Interviewer: The target is the SCP2 sterol-binding domain-containing protein from a Hydrogenedentes bacterium.

Target sequence: MTSSVGEFLDLLPRSIDPAMSANVSAVFQFVEERNDGVAVWSVTIADGAVDVARGRGANSDIALTASREAWSAMLSGELDAREAILIGKLKLEGDVTLVMQLQRIFRL

Starting minibinder: MAELSEKEREFVRLLRSRASVGEVLEFLEENFSEEEREEILESGGIIAAALAQQARRQGDSDGEAYFRRVFRELFRELRRLRQ

Designer: Every structure and binding effect here is computed, not measured.

Interviewer: How would you classify Met1Ser?

Designer: As affinity-enhancing in the prediction, so it becomes the running best. In the binder's opening loop, Met1 makes a backbone hydrogen bond with target Asn23, whereas Ser1 bonds to the backbone of target Ala22. A small polar residue may settle more easily there.

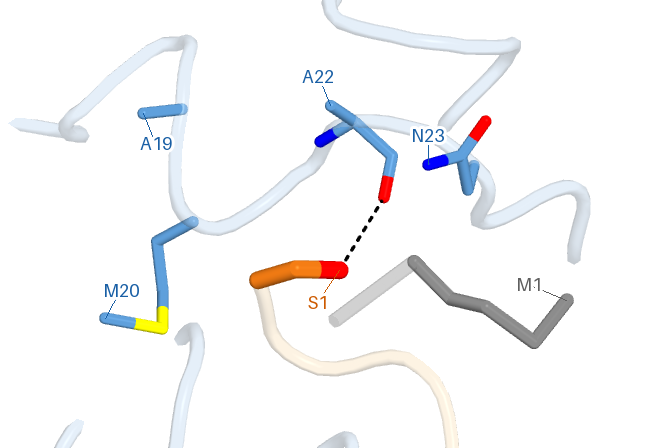
Met1Ser near target Ala22 and Asn23, with the old side chain gray, the new one orange and target residues blue. These views use one predicted model apiece and draw its polar contacts as dashes; a bond that most other predictions lack is treated as absent in the text.

Interviewer: Does Phe71Met cost us anything?

Designer: No, predicted binding holds, and the running best stands. From helix 4, either side chain rests against target Arg82 and Leu86, so an aromatic ring seems unnecessary.

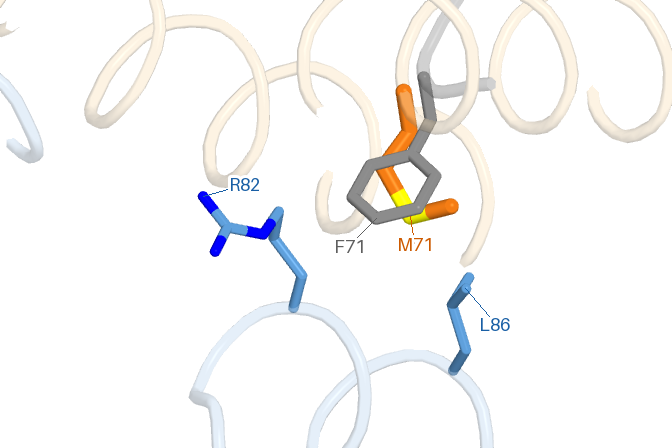
Phe71Met beside target Arg82 and Leu86.

Interviewer: Which way does affinity move with Ala2Leu/Gln54Glu?

Designer: It is predicted to stay put, so neither is retained. Leu2 preserves the backbone bond to target Met20, trading contact with target Gln101 for Ser21 and Val24. In helix 3, Glu54 loses glutamine's bond to the target's Gly94 backbone and its packing on Val96. The effects could be small or could cancel.

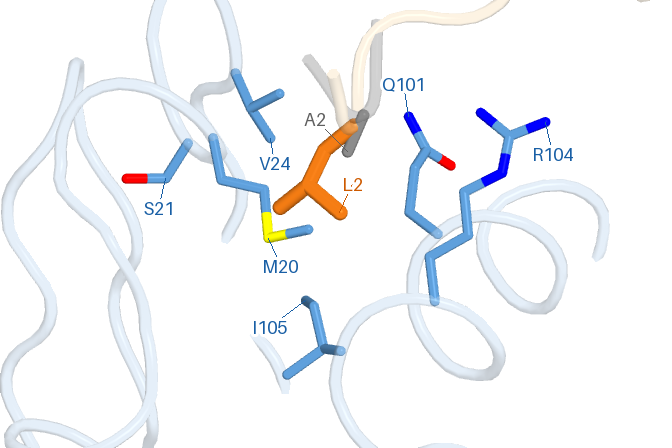
Ala2Leu among target Met20, Ser21, Val24 and Gln101.

Interviewer: Would you keep Ala50Gly or drop it?

Designer: Keep it as the running best; modelled binding improves. Ala50 in helix 3 leans on target Val96, which glycine only grazes, while binder Ile47 now reaches Val96 and Ile40 reaches target Met100. Removing the methyl may let the helix seat better, but those contacts also appear with Phe71Met, so they don't fully explain the gain.

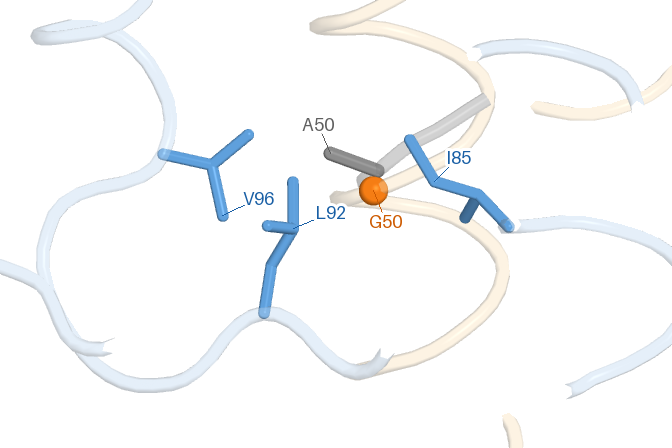
Ala50Gly near target Ile85, Leu92 and Val96.

Interviewer: What's the likely effect of Gln53Glu?

Designer: A predicted loss in binding, so Gln53 stays. From helix 3, it hydrogen-bonds to the target backbone at Ile85, Leu90 and Leu92; glutamate retains only packing on Ile85. An amide can donate hydrogen bonds to backbone carbonyls and a carboxylate cannot, which probably accounts for it.

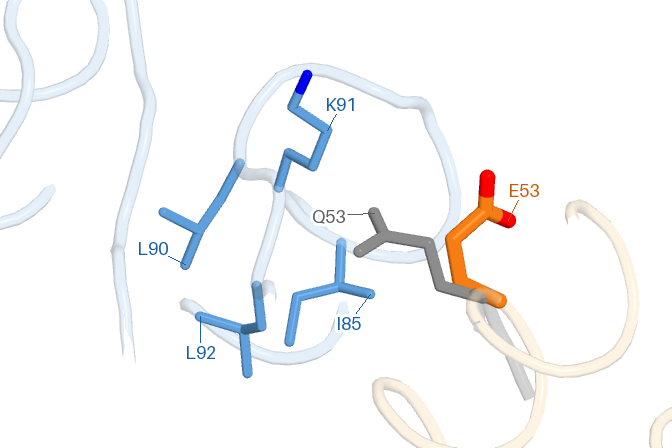
Gln53Glu beside target Ile85, Leu90 and Leu92.

Interviewer: Is Leu74Gln expected to keep, gain or lose binding?

Designer: It is expected to keep it, leaving the running best unchanged. Neither residue at this helix 4 position touches the target consistently. A salt bridge appears between binder Glu42 and target Arg82, without evident benefit.

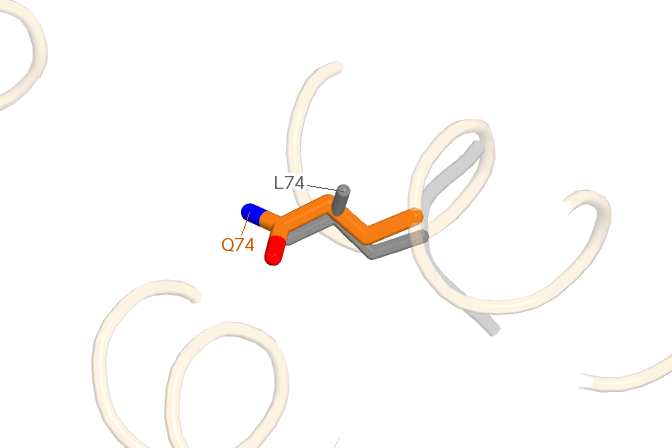
Leu74Gln, with no target residue near enough to be drawn.

Interviewer: How do you class Ser1Met/Phe71Ile?

Designer: As affinity-reducing in the model, so it goes. Ser1's bonds to target Ala19 and Ala22 give way to one with Arg104, and binder Ala2 loses its bond to target Met20. Ile71 still covers target Arg82 and Leu86. Given serine's earlier advantage, I suspect the loop, though isoleucine isn't tried alone.

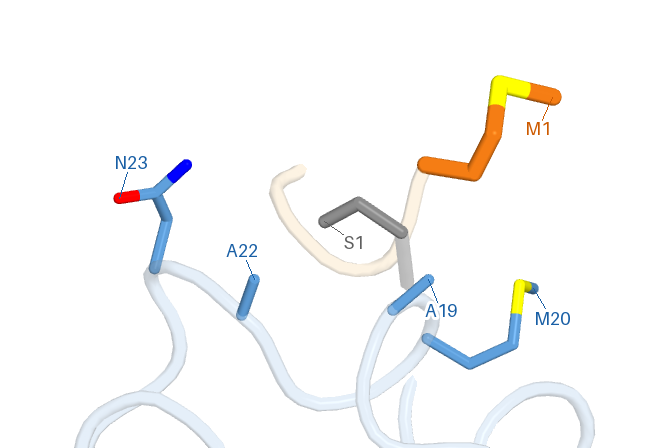
Ser1Met near target Ala19, Met20 and Ala22.

Interviewer: Is there a price for Glu39Trp?

Designer: None is predicted, nor any gain, so Glu39 remains. This helix 3 residue exchanges a salt bridge with target Arg104 for packing against Arg104 and Met100. The ring's contact may compensate for the lost charge pair.

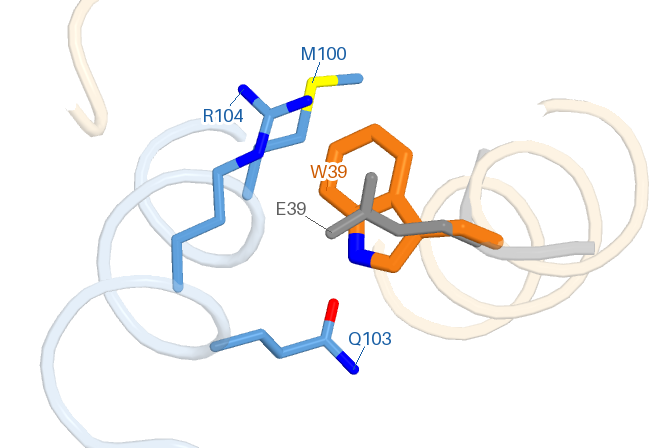
Glu39Trp beside target Met100 and Arg104.

Interviewer: Where does Arg57Glu/Phe75Gly take affinity?

Designer: Nowhere, by the prediction, and the running best stands. Arg57 in helix 3 lies against target Lys91 and bonds to the Leu92 backbone; glutamate merely brushes Lys91. In helix 4, glycine gives up most of Phe75's contact with target Arg82. Both original residues look dispensable.

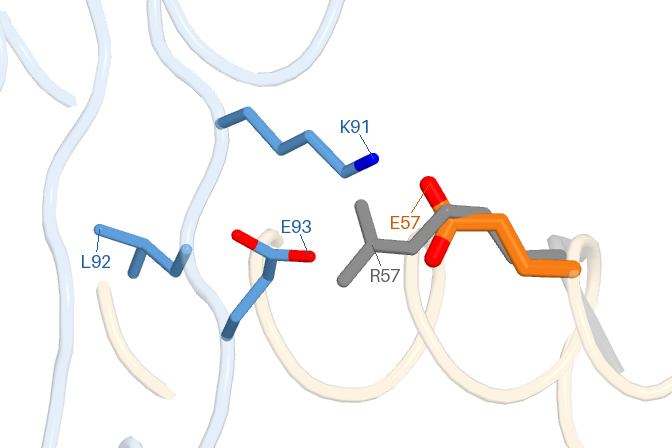
Arg57Glu near target Lys91 and Leu92.

Interviewer: Keep or drop Gln53Trp/Arg57Gln?

Designer: Drop it; predicted binding suffers badly. Trp53 rests on target Lys91 without glutamine's backbone bonds, and Gln57 makes no lasting contact. Since position 57 tolerates an earlier change and position 53 doesn't, tryptophan is the likelier cause.

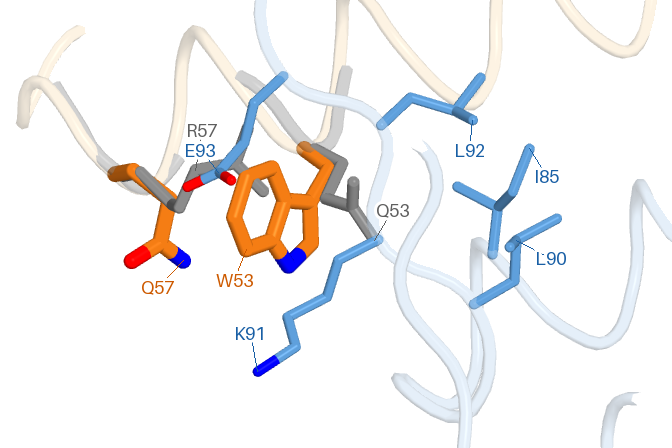
Gln53Trp/Arg57Gln beside target Ile85, Leu90, Lys91 and Leu92.

Interviewer: What should we expect from Arg16Met?

Designer: Likely no real change in computed binding, so Arg16 stays. From helix 1 it forms a salt bridge with target Asp95 and a hydrogen bond with Thr97, while methionine just skims Thr97. Water may compete for those polar interactions, limiting their worth.

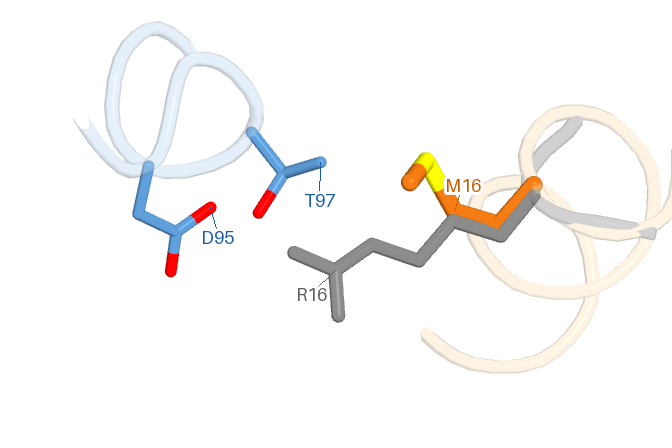
Arg16Met near target Asp95 and Thr97.

Interviewer: Should Glu42Lys/Gln54Phe keep, gain or lose binding?

Designer: It is predicted to lose a great deal, and is discarded. Position 42 in helix 3 hardly meets target Arg82 either way, though lysine brings a like charge. Phe54 packs against target Leu92 and Val96, giving up glutamine's bonds to the Leu92 and Gly94 backbone, and the binder's opening loop sheds contacts. Bulk or charge could be responsible; the pair doesn't separate them.

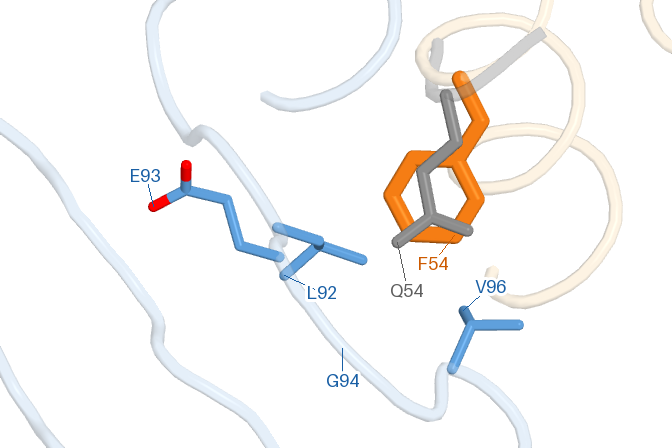
Gln54Phe beside target Leu92, Gly94 and Val96.

Interviewer: Which category does Glu8Lys fall into?

Designer: Affinity-reducing, as modelled, so Glu8 stays. Lysine in helix 1 still touches target Met100 but cannot form glutamate's salt bridge with Arg104. Binder Ser1 and Ala2 also lose hydrogen bonds, suggesting the charge reversal unsettles the neighboring loop.

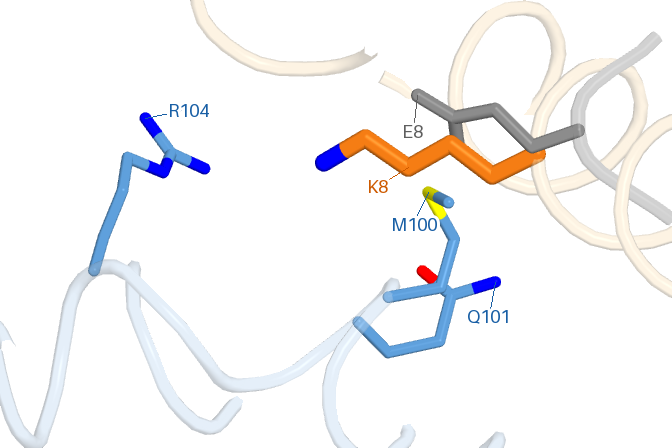
Glu8Lys near target Met100, Gln101 and Arg104.

Interviewer: Does Arg57Asp cost any binding?

Designer: No, it is predicted to hold, and the running best is unchanged. Aspartate loses the bond to target Leu92 and scarcely reaches Lys91. As with glutamate, offering that lysine an opposite charge brings no apparent reward.

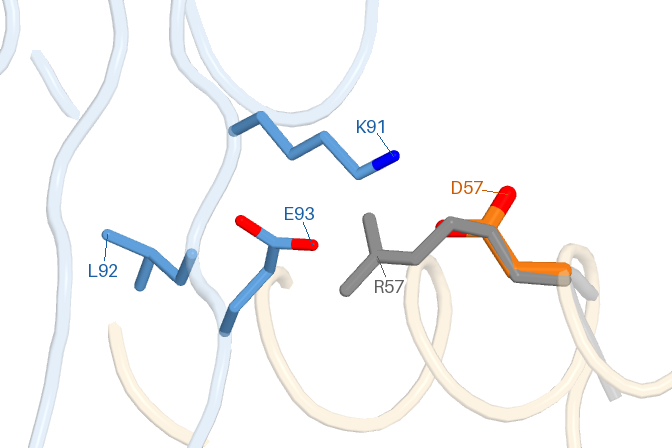
Arg57Asp near target Lys91 and Leu92.

Interviewer: Which direction does affinity go with Val12Leu/Gly45Thr?

Designer: Upward in the prediction, making this the running best. In helix 1, Leu12 keeps valine's contact with target Thr97 and extends to Met100. In helix 3, Thr45 packs against and hydrogen-bonds to target Arg82, which glycine hardly reaches. Both plausibly fill spare room, but neither can take the credit alone.

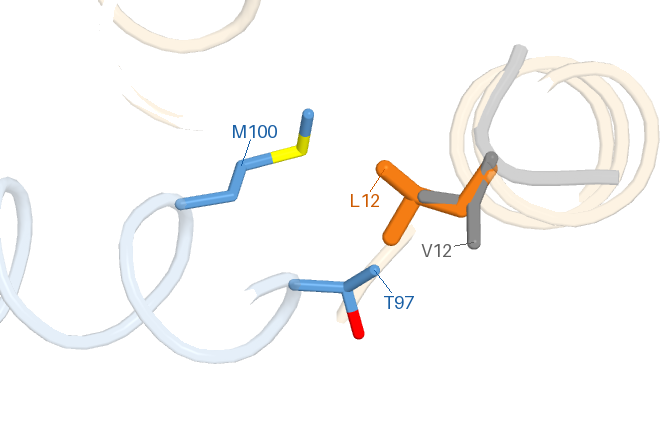
Val12Leu beside target Thr97 and Met100.

Interviewer: Would you hold on to Glu39Arg/Ile46Arg?

Designer: No; modelled binding falls sharply. Arg39 replaces the salt bridge to target Arg104 with a like charge. Arg46, also in helix 3, keeps isoleucine's packing on target Arg82 and Val99 and adds a bond to the Leu108 backbone, but puts positive charge beside Arg82. Repulsion at either site could explain it.

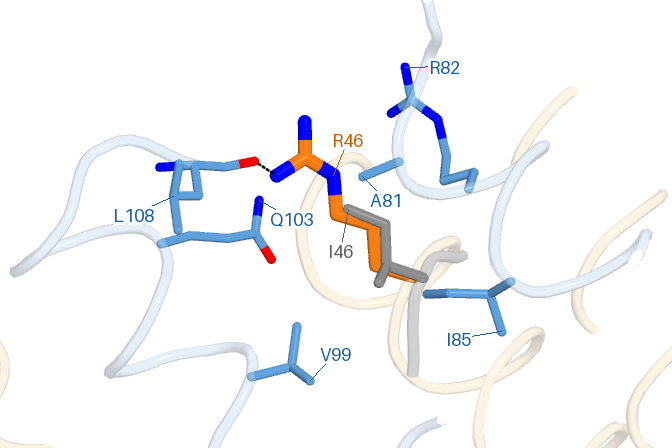
Ile46Arg among target Arg82, Val99, Gln103 and Leu108.

Interviewer: What is Ile47Phe likely to do?

Designer: Weaken predicted binding, so Ile47 stays. From helix 3, isoleucine fits against target Thr97, Val99 and Met100. Phenylalanine swaps Val99 for Val96, and binder Ala2, Leu4 and Glu8 each lose a contact. The ring may be too bulky here.

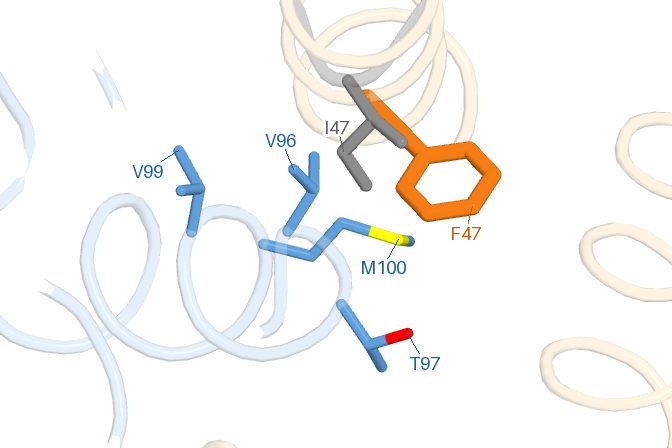
Ile47Phe among target Val96, Thr97, Val99 and Met100.

Interviewer: Do you expect Arg16Lys to keep, gain or lose binding?

Designer: To keep it, computationally, so the running best stands. Lysine still lies against target Thr97 but loses the hydrogen bond to it and the salt bridge with Asp95. As with methionine, those links seem to matter little.

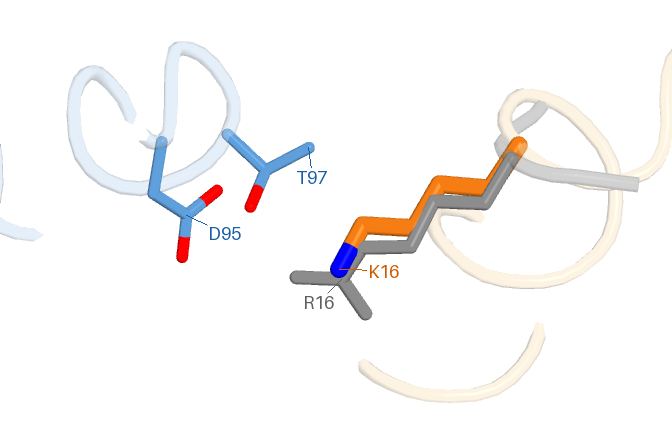
Arg16Lys near target Asp95 and Thr97.

Interviewer: How would you classify Ile47Asp/Phe71Gln?

Designer: As strongly affinity-reducing in the prediction, so it is dropped. Polar groups replace hydrophobic ones facing target Val99 and Met100 at one site and Leu86 at the other. Burying them is probably costly, but the binder's placement is too uncertain to describe new contacts.

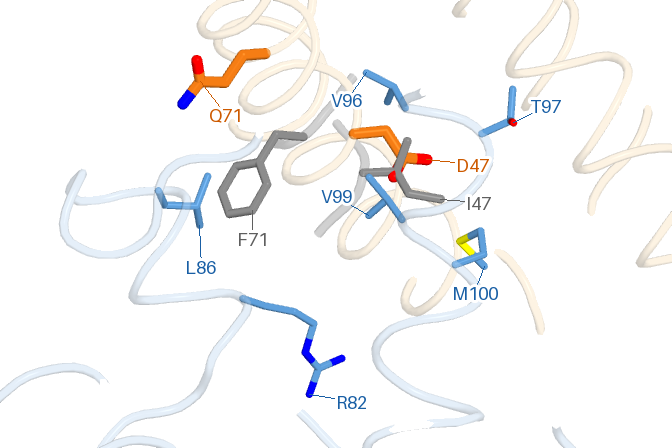
Ile47Asp/Phe71Gln with target Arg82, Leu86, Val99 and Met100.

Interviewer: Which design comes out best overall?

Designer: The one carrying Met1Ser/Val12Leu/Gly45Thr/Ala50Gly. It is predicted to bind far better than the start, with a confidently modelled interface.

Final sequence: SAELSEKEREFLRLLRSRASVGEVLEFLEENFSEEEREEILESGTIIAAGLAQQARRQGDSDGEAYFRRVFRELFRELRRLRQ

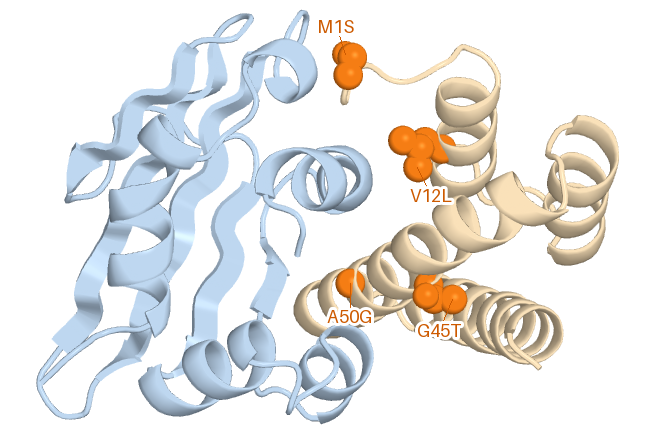
The final complex, with the target pale blue, the binder pale orange and side chains that differ from the start as orange spheres.

Interviewer: What does this target want from a binder?

Designer: The predictions favor closely fitted hydrophobic side chains over the target's Val96, Thr97, Val99 and Met100, supplied by binder Leu12, Ile46 and Ile47, with glycine at position 50. Binder position 71 can offer phenylalanine or methionine to target Leu86.

Among the binder's polar residues, they favor Gln53 for bonding to the target backbone, Glu8 opposite target Arg104, and serine at the start of the chain. Thr45 against target Arg82 is favored in combination with Leu12. Binder positions 16, 57 and 74 look tolerant.

The predictions argue against replacing the amide at binder position 53, placing an aromatic ring at 47, or putting positive charge near target Arg104. On evidence from paired mutations only, they also discourage positive charge near target Arg82, a bulky ring at binder position 54, and polar residues at 47 and 71.